Side-chain changes in a nanobody against a TonB C-terminal domain-containing protein

The target, from the Klebsiella/Raoultella group: MKIPIILLAVALAGCSARPVNTIKFPDRAYQYGVYGTVHVQYDVSNDGRIENIVVNDDDEGFFTKQIVNDMKHWRLEKGHPKKAQKLIVAFERDRVRAKGGFLEN

The starting nanobody: QVQLVESGGGLVQAGGSLRLSCTASGYTFNIQRMAWYRQAPGKERELVAAIYLNGFAIYADSVKGRFTISRDNTKNTVSLQMDSLKPEDTAVYYCNAKQEDYGEWPTYKFWGQGTQVTVSS

This is the structural model for those sequences.
């Protein structure tokens, strides 16, 4: 079974062997055919890490764990701390889409 | 825009049954999830059951085994069969729908006006 993955590339030079700053479609939601859109608020630390993640509109609890786990691995440019950044993540049949403060859809 | 119309509420004795119905009308494309919520006096609104377009359903622990949610995707109707009703089930029941529009952000949410369910001892 192929699970859709969104590639939320941070505009940093170079490529890695795996995408950086991605959010995967959670396996359980994908298997059950559970789709939906959630709203995420987060902070960016001075070290370019994601902190204080809050996920809203995940009423049945399918997406939050995956989002939090994935965003903890995000790496942004150091020295540019930000607060109360917003990200909208849509889990669709064939893809995961995002629109937010560092990427526009 | 989507409008939701509930029906089927009323007064019933404990142990009895009711069937709630809710029909979505208007631009009903891609209503991914329909749900029933309830709110008793002095309490916060709580999820009772939700059902996704493919039929996958989720229930609050307090109603599992007693309530059954179903939907008719051709009529955009969601139903809640409520069996073995208890006085604690007394509340206003609200229909809720989440519509995903792939060309727009964010999701559209719609609520019905609510229907009263009263369970007497």
């Amino acid at each position: 079974m192929k699970i859709p993955i969104i590639l939320l590339a941070v505009a940093l030079a170079g490529c890695s062997a795996r995408p950086v700053n991605t959010i995967k479609f959670p396996d359980r939601a994908y298997q059950y055919g559970v789709y939906g859109t959630v709203h995420v608020q987060y902070d960016v630390s001075n070290d370019g890490r994601i902190e204080n993640i809050v996920v809203n509109d995940d009423d049945e609890g399918f997406f939050t764990k995956q989002i939090v786990n994935d965003m903890k691995h995000w790496r942004l440019e150091k020295g540019h701390p930000k607060k109360a950044q917003k990200l909208i993540v849509a889990f669709e049949r064939d893809r995961v889409r995002a629109k937010g403060g560092f990427l526009e859809n | 825009q989507v409008q939701l119309v509930e029906s089927g509420g009323g007064l019933v004795q404990a142990g009895g049954s009711l069937r709630l119905s809710c029909t979505a009308s208007g631009y009903t494309f891609n209503i991914q999830r329909m749900a029933w919520y309830r709110q008793a006096p002095g309490k916060e609104r709580e999820l009772v059951a939700a059902i996704y377009l493919n039929g996958f359903a989720i229930y609050a622990d307090s109603v599992k085994g007693r309530f059954t949610i179903s939907r008719d995707n051709t009529k955009n109707t969601v139903s809640l069969q409520m069996d073995s009703l208890k006085p604690e089930d007394t509340a206003v029941y609200y229909c809720n729908a989440k519509q995903e529009d792939y060309g727009e952000w964010p999701t559209y949410k719609f609520w019905g006006q609510g229907t009263q369910v009263t369970v007497s001892s």

The site comprised a target segment running from Y32 to T37, an acidic loop bearing D57, D59 and E60 alongside F62, and strand residues between I88 and K99. The nanobody's CDR1 and CDR2 approached the first two regions, while CDR3 also reached across the strands. Residues are numbered sequentially along each chain, not by an antibody scheme. All structures were modelled, so every effect on binding is a prediction rather than a measurement. Each round was compared with the parent sequence, the best design up to that point.

Round 1. R33M replaced a CDR1 arginine that formed salt bridges with target D59 and E60. Predicted binding was reduced, and the variant could not be placed reliably on the target. Methionine is long but uncharged, so the loss of a positive partner for the acidic loop was the likely cause.

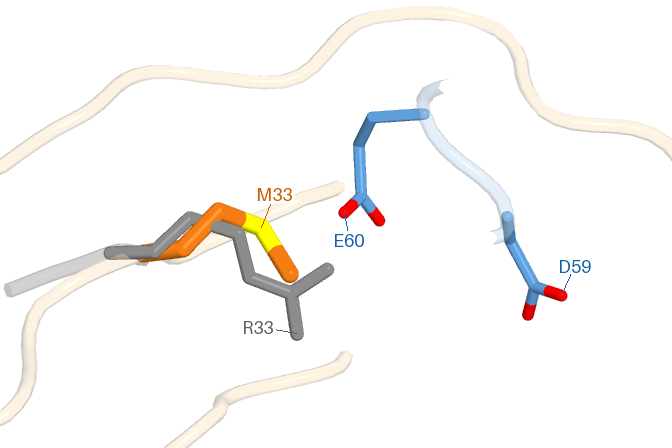
R33M beside target D59 and E60, with the old side chain gray, the new one orange and target residues blue. The close-ups each come from a single predicted structure, whose polar contacts are dashed; the text follows the consensus of the predictions, so the two can differ.

Round 2. K109R altered a CDR3 lysine that paired with target D57. The calculation strongly favored the change, which entered the parent sequence. The arginine hydrogen-bonded to the backbone of D57 and formed a salt bridge with D59, while binder R33 and Y52 settled against D59 and E60, respectively. The broad guanidinium group probably bridged parts of the loop that lysine's single amine could not.

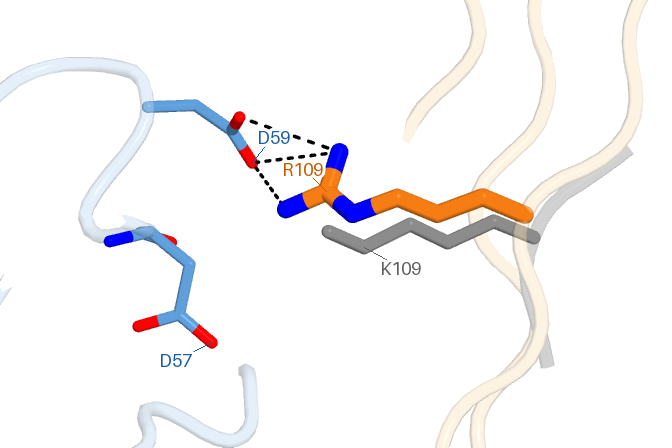
K109R with target D57 and D59.

Round 3. Q32Y/Y52S/W105Y changed a residue in each CDR. Binder Q32 had rested on target Y35, Y52 had touched V34 and hydrogen-bonded to E60, and W105 had covered I88, A90 and R97 through K99. The variant was expected to be a much weaker binder. The pose shifted, and although Y105 kept the strand contacts and added hydrogen bonds, S52 reached neither V34 nor E60. Losing the ring at 52 may have mattered, but the three effects could not be separated.

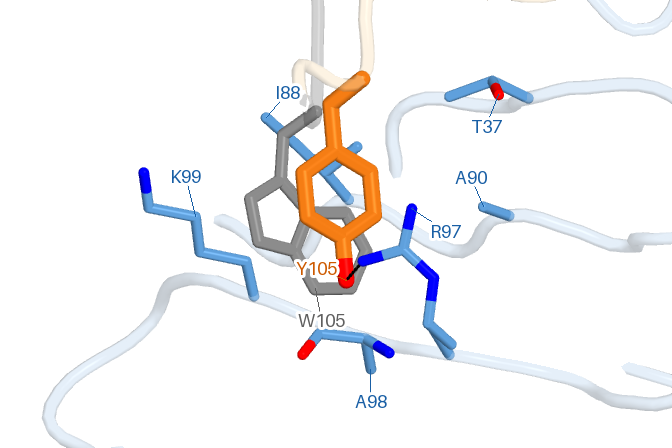
W105Y with target T37, I88, A90, R97, A98 and K99.

Round 4. Y52R exchanged the CDR2 tyrosine lying against target V34 and E60 for a positive residue. The predicted effect was strongly negative. Arginine kept the V34 contact, formed a salt bridge with E60 and bonded to the backbone of Y35, but no longer lay closely against E60. The snug fit of the ring was apparently worth more here than another charge pair.

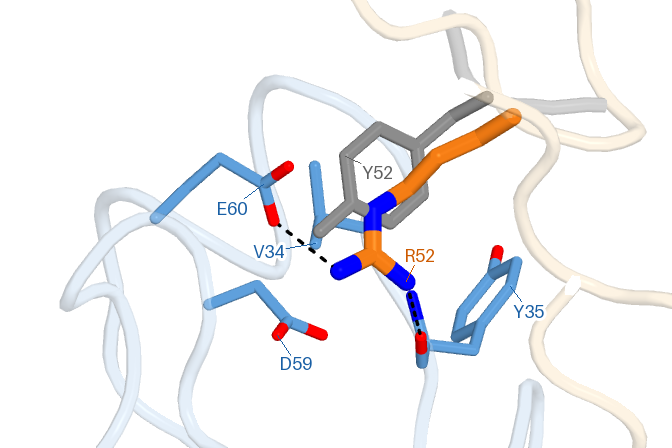
Y52R with target V34, Y35, D59 and E60.

Round 5. F56Y/E100Y/T107V involved a CDR2 phenylalanine nestled among target Y32, V34 and F62, a CDR3 glutamate hydrogen-bonded to T37, and a threonine that only grazed T37 and H39. The modelled interaction got weaker. Y56 kept the same neighbors and V107 leaned on T37 and H39, while Y100 touched T37 and A90 without the glutamate's hydrogen bonds. Their loss was a plausible cost, though no change was tested separately.

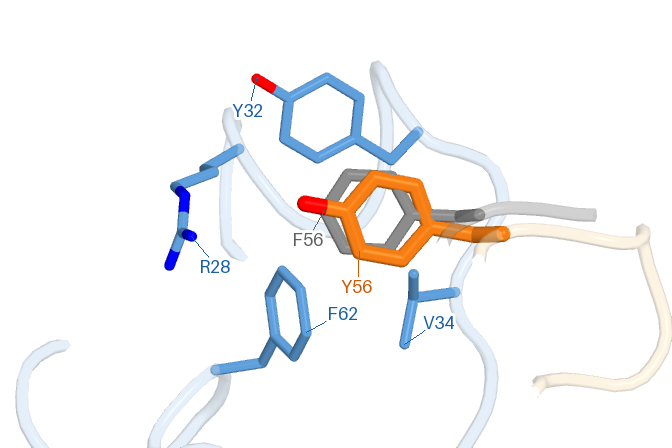
F56Y with target R28, Y32, V34 and F62.

Round 6. F56L on its own removed the aromatic ring from beside target Y32, V34 and F62. It was disfavored by the calculation. Leucine still touched Y32 and F62 but missed V34, and binder R33 lost its salt bridge with D59. A smaller, branched side chain probably fitted this aromatic patch less well, disturbing its neighbors too.

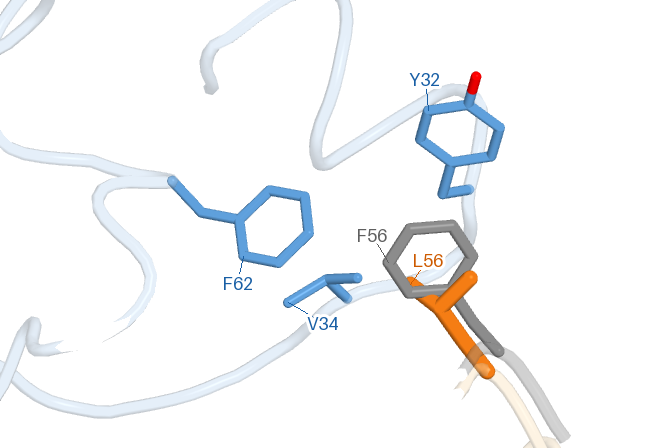
F56L with target Y32, V34 and F62.

Round 7. R109I put a branched hydrocarbon in place of the arginine that engaged target D57 and D59. Predicted binding was greatly reduced. Isoleucine scarcely reached D57, the pose moved, and binder R33 also let go of D59. Together with round 2, this suggested that a long, positive side chain at 109 helped hold the acidic loop in register.

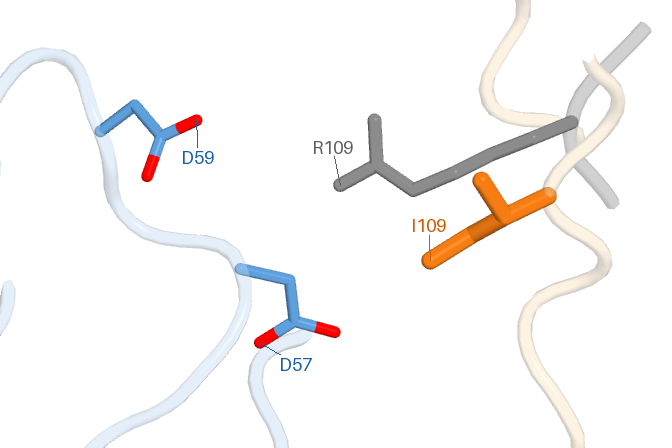
R109I with target D57 and D59.

Round 8. I58R introduced a positive charge at a CDR2 position that leaned against target E60. The variant was expected to be a weaker binder. Arginine touched E60 without forming a salt bridge, and binder W105 lost contact with target A90. The new charge may have paid the cost of shedding water without finding a partner.

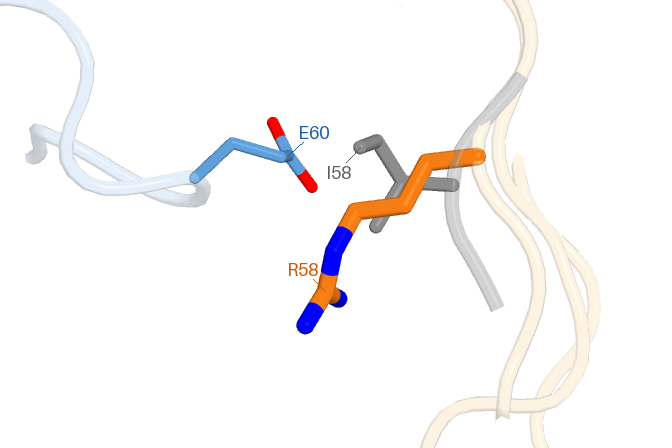
I58R with target E60.

Round 9. N54S/I58L/E100D made three conservative changes. Binder N54 had touched target G33 and bonded to the backbone of Y32, I58 had lain against E60, and E100 had met G36 and bonded to T37. Predicted binding was improved, and all three were carried forward. S54 added a hydrogen bond to the G33 backbone, L58 stayed against E60, and D100 fitted against G36 and T37, keeping the bond to the T37 backbone. Shorter polar side chains may have suited these exposed backbone groups, but no single change could be credited.

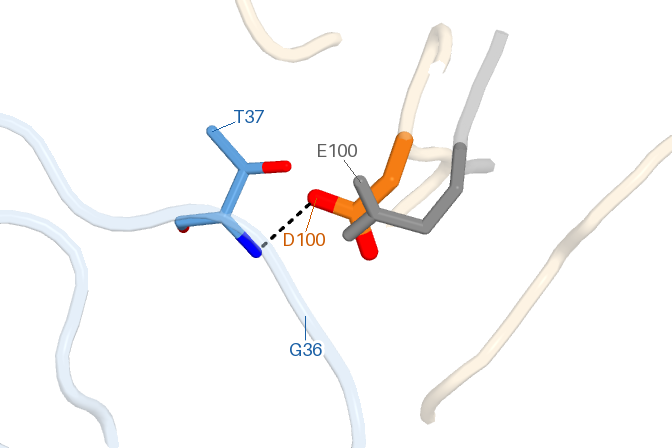
E100D with target G36 and T37.

Round 10. R33L/Y52H/L58F altered three binder residues that all touched target E60, with R33 also pairing with D59 and Y52 meeting V34. The calculation strongly disfavored the combination. L33 touched E60 but could form no salt bridge, H52 turned toward V34 and Y35, and F58 found no stable partner. Binder K98 and R109 also lost salt bridges with D59, so a general loosening of the acidic loop was the likely explanation.

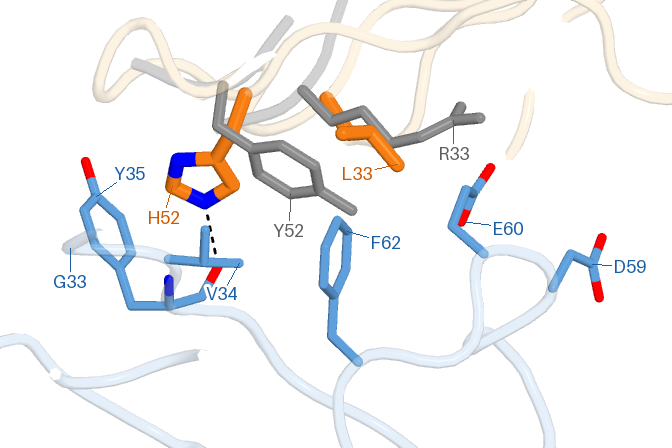
Y52H and R33L with target G33, V34, Y35, D59, E60 and F62.

Round 11. Y52R was tried again in the updated parent sequence, where the tyrosine still met target V34 and E60. The modelled interaction got weaker. As in round 4, arginine touched V34 and formed a salt bridge with E60 but gave up the close fit against it. The repetition supported the inference that shape mattered more than charge at this position.

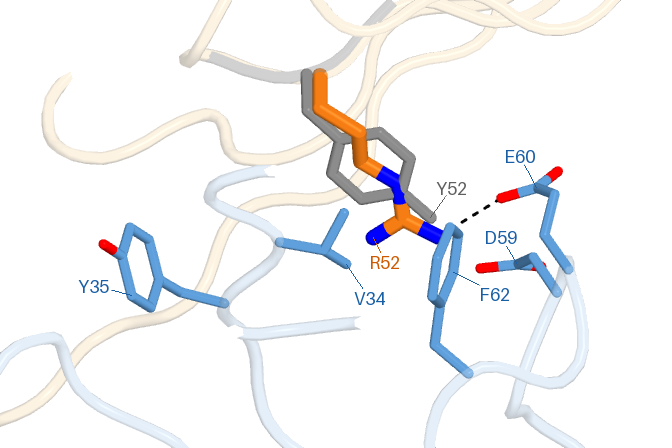
Y52R with target V34, Y35, D59, E60 and F62.

Round 12. R33K/F56L/D100L changed the binder's partners for three target features: D59 and E60, the patch of Y32, V34 and F62, and the backbone around G36 and T37. The predicted effect was strongly negative, and no dependable binding pose emerged. F56L had already been unfavorable alone, and leucine at 100 offered no side-chain hydrogen bond, so several losses may have added up.

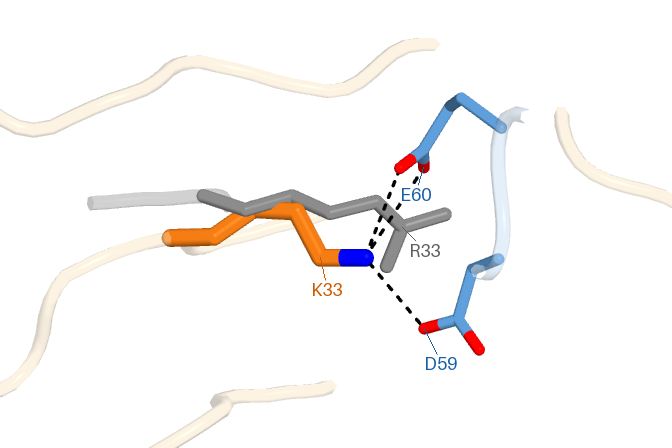
R33K with target D59 and E60.

Round 13. Y102H replaced a CDR3 tyrosine that lay against target E92 and bonded through its own backbone to R97. Predicted binding was essentially unchanged, and the parent sequence kept tyrosine. Histidine preserved both interactions and added a hydrogen bond to E92. Either ring seemed adequate, perhaps because the backbone bond did not depend on the side chain and the new bond merely replaced one to water.

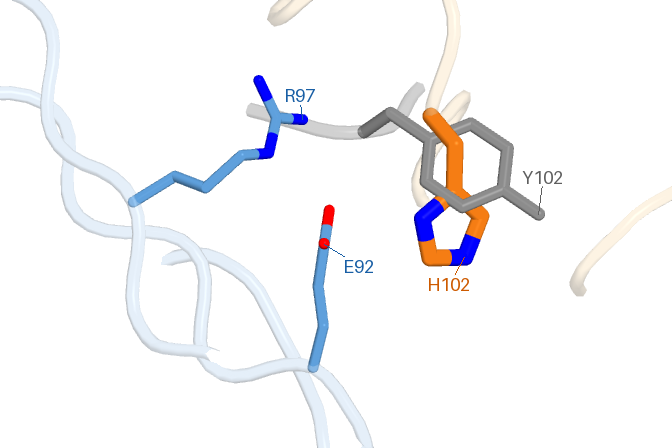
Y102H with target E92 and R97.

Round 14. R33K, now alone, kept the positive charge facing target D59 and E60. The variant was expected to be a weaker binder. Lysine retained the salt bridges but lost the close fit against D59; binder Y52 also eased away from E60, and K98 lost its pairing with D59. Arginine's flat, broad tip apparently contributed something beyond charge.

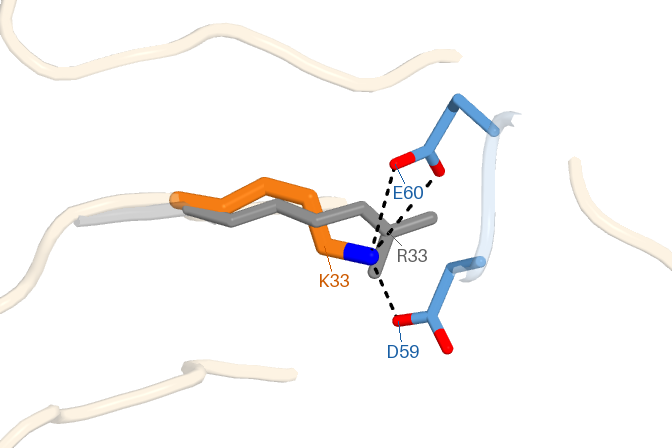
R33K with target D59 and E60.

Round 15. R33L isolated one change from round 10, shortening and neutralizing the side chain that paired with target D59 and E60. The modelled interaction got much weaker, with no trustworthy placement of the nanobody. Alongside methionine and lysine, leucine suggested that this position needed a positive charge, preferably in the shape of arginine.

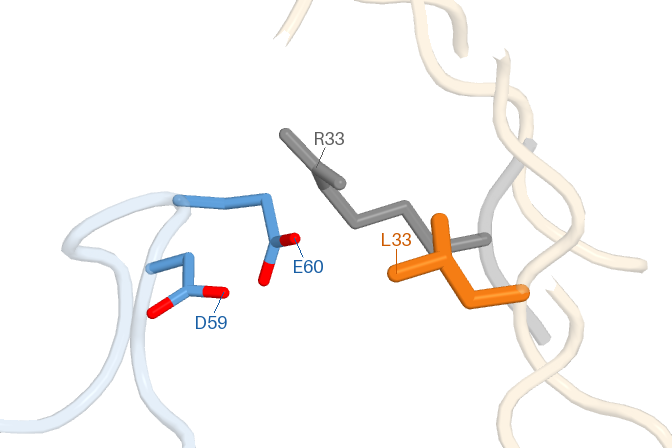
R33L with target D59 and E60.

Round 16. Q32F/Y52D/Y102D altered the residues resting on target Y35, on V34 and E60, and on E92, respectively. Predicted binding was greatly reduced, and the model gave no settled pose. Each aspartate replaced a ring next to a target glutamate, making charge repulsion and lost surface contact plausible causes. The share of each change remained unknown.

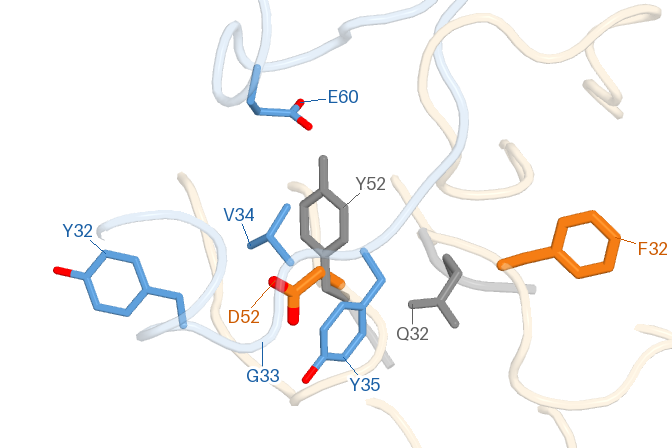
Y52D and Q32F, with the variant laid onto the earlier design's pose, near target Y32, G33, V34, Y35 and E60.

Round 17. P106G replaced a CDR3 proline that had no lasting contact with the target. The change was favored by the calculation and joined the parent sequence. Glycine made no steady contact either, but binder Y102 now lay against target G36 and bonded to its backbone, while K98 gave up its salt bridge with D59. Removing proline's backbone constraint probably let CDR3 settle into a better fit.

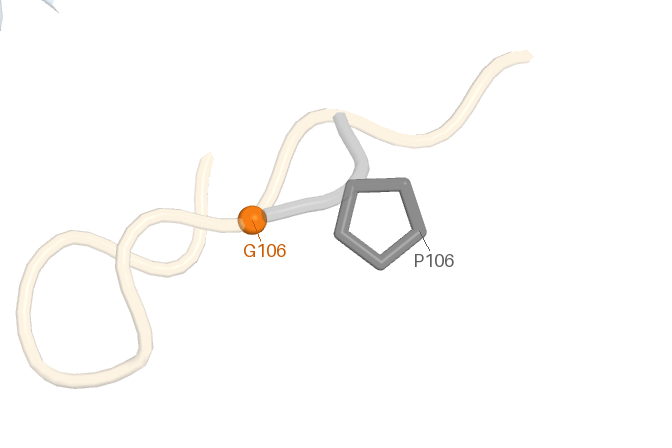
P106G, with the old binder laid onto the new pose and no target residue close enough to be drawn.

Round 18. D100H put a ring in place of the aspartate that touched target G36 and bonded to both the side chain and backbone of T37. The predicted effect was negative. Histidine kept the side-chain bond but lost the backbone bond and the G36 contact, and binder Y102 also left G36. A carboxylate, whether from aspartate or glutamate, appeared better matched to this stretch of backbone.

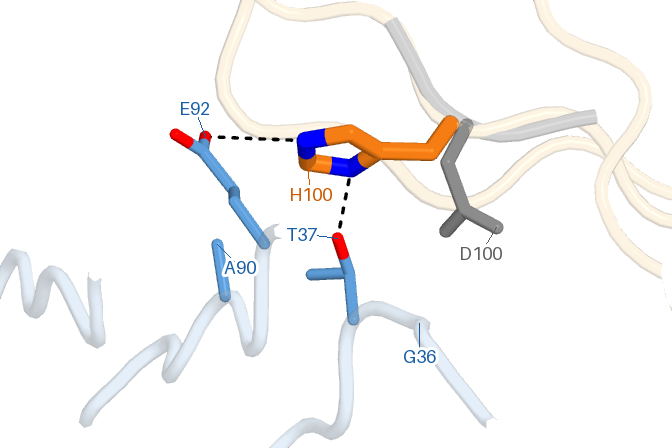
D100H with target G36, T37, A90 and E92.

Round 19. S54F enlarged the CDR2 serine that bonded to the backbone of target Y32 and G33. Predicted binding was reduced. Phenylalanine rested on Y35 instead and made no hydrogen bonds, while binder Y102 lost G36 and W105 lost A90. The ring apparently could not make up for the backbone bonding that serine, and asparagine before it, had supplied.

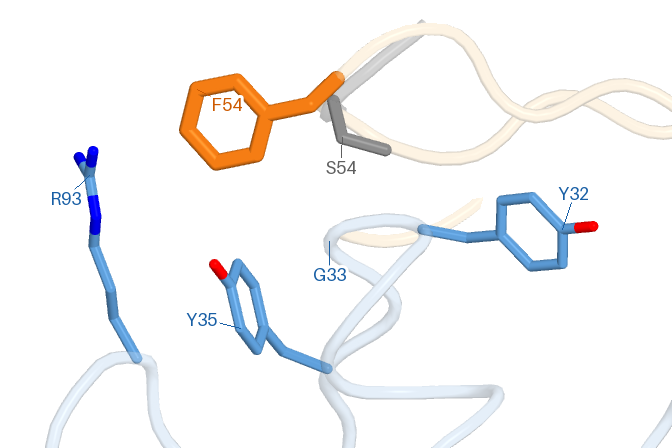
S54F with target Y32, G33, Y35 and R93.

The best design was the parent sequence from round 17, carrying N54S/I58L/E100D/P106G/K109R. It had a confidently modelled interface and was expected to be a much stronger binder than the starting nanobody.

Its sequence: QVQLVESGGGLVQAGGSLRLSCTASGYTFNIQRMAWYRQAPGKERELVAAIYLSGFALYADSVKGRFTISRDNTKNTVSLQMDSLKPEDTAVYYCNAKQDDYGEWGTYRFWGQGTQVTVSS

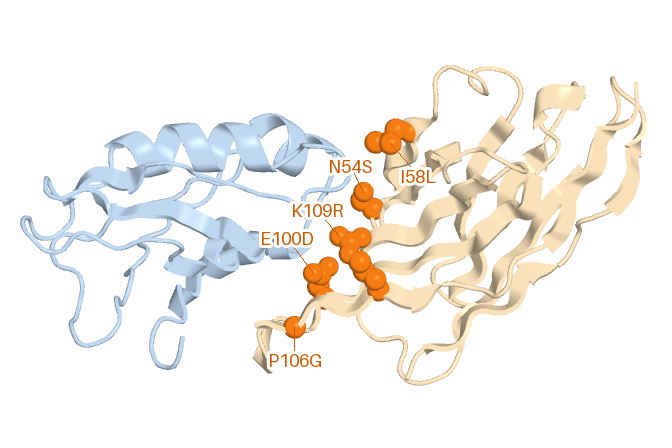
The whole final complex, with the target pale blue, the binder pale orange and the side chains that differ from the start shown as orange spheres.

The predictions favored a binder that met the target's acidic loop with arginines at 33 and 109, supported by tyrosine at 52 against V34 and E60 and an aliphatic residue at 58. They also favored phenylalanine at 56 against target Y32 and F62, a small hydrogen-bonding residue at 54 for the backbone of Y32 and G33, and a carboxylate at 100 for T37. Over the strands, the best design kept tryptophan at 105, which was never changed alone, and a ring at 102, where histidine did about as well as tyrosine. Glycine was preferred to proline at 106, probably for its flexibility.

The calculations argued against uncharged residues at 33 or 109, lysine in place of either arginine, bulky rings at 54 or 100 and, less certainly, new acidic groups beside target E60 or E92. Extra arginines at 52 or 58 were also disfavored: even next to an acidic loop, positive charge was predicted to help only where the side chain also fitted.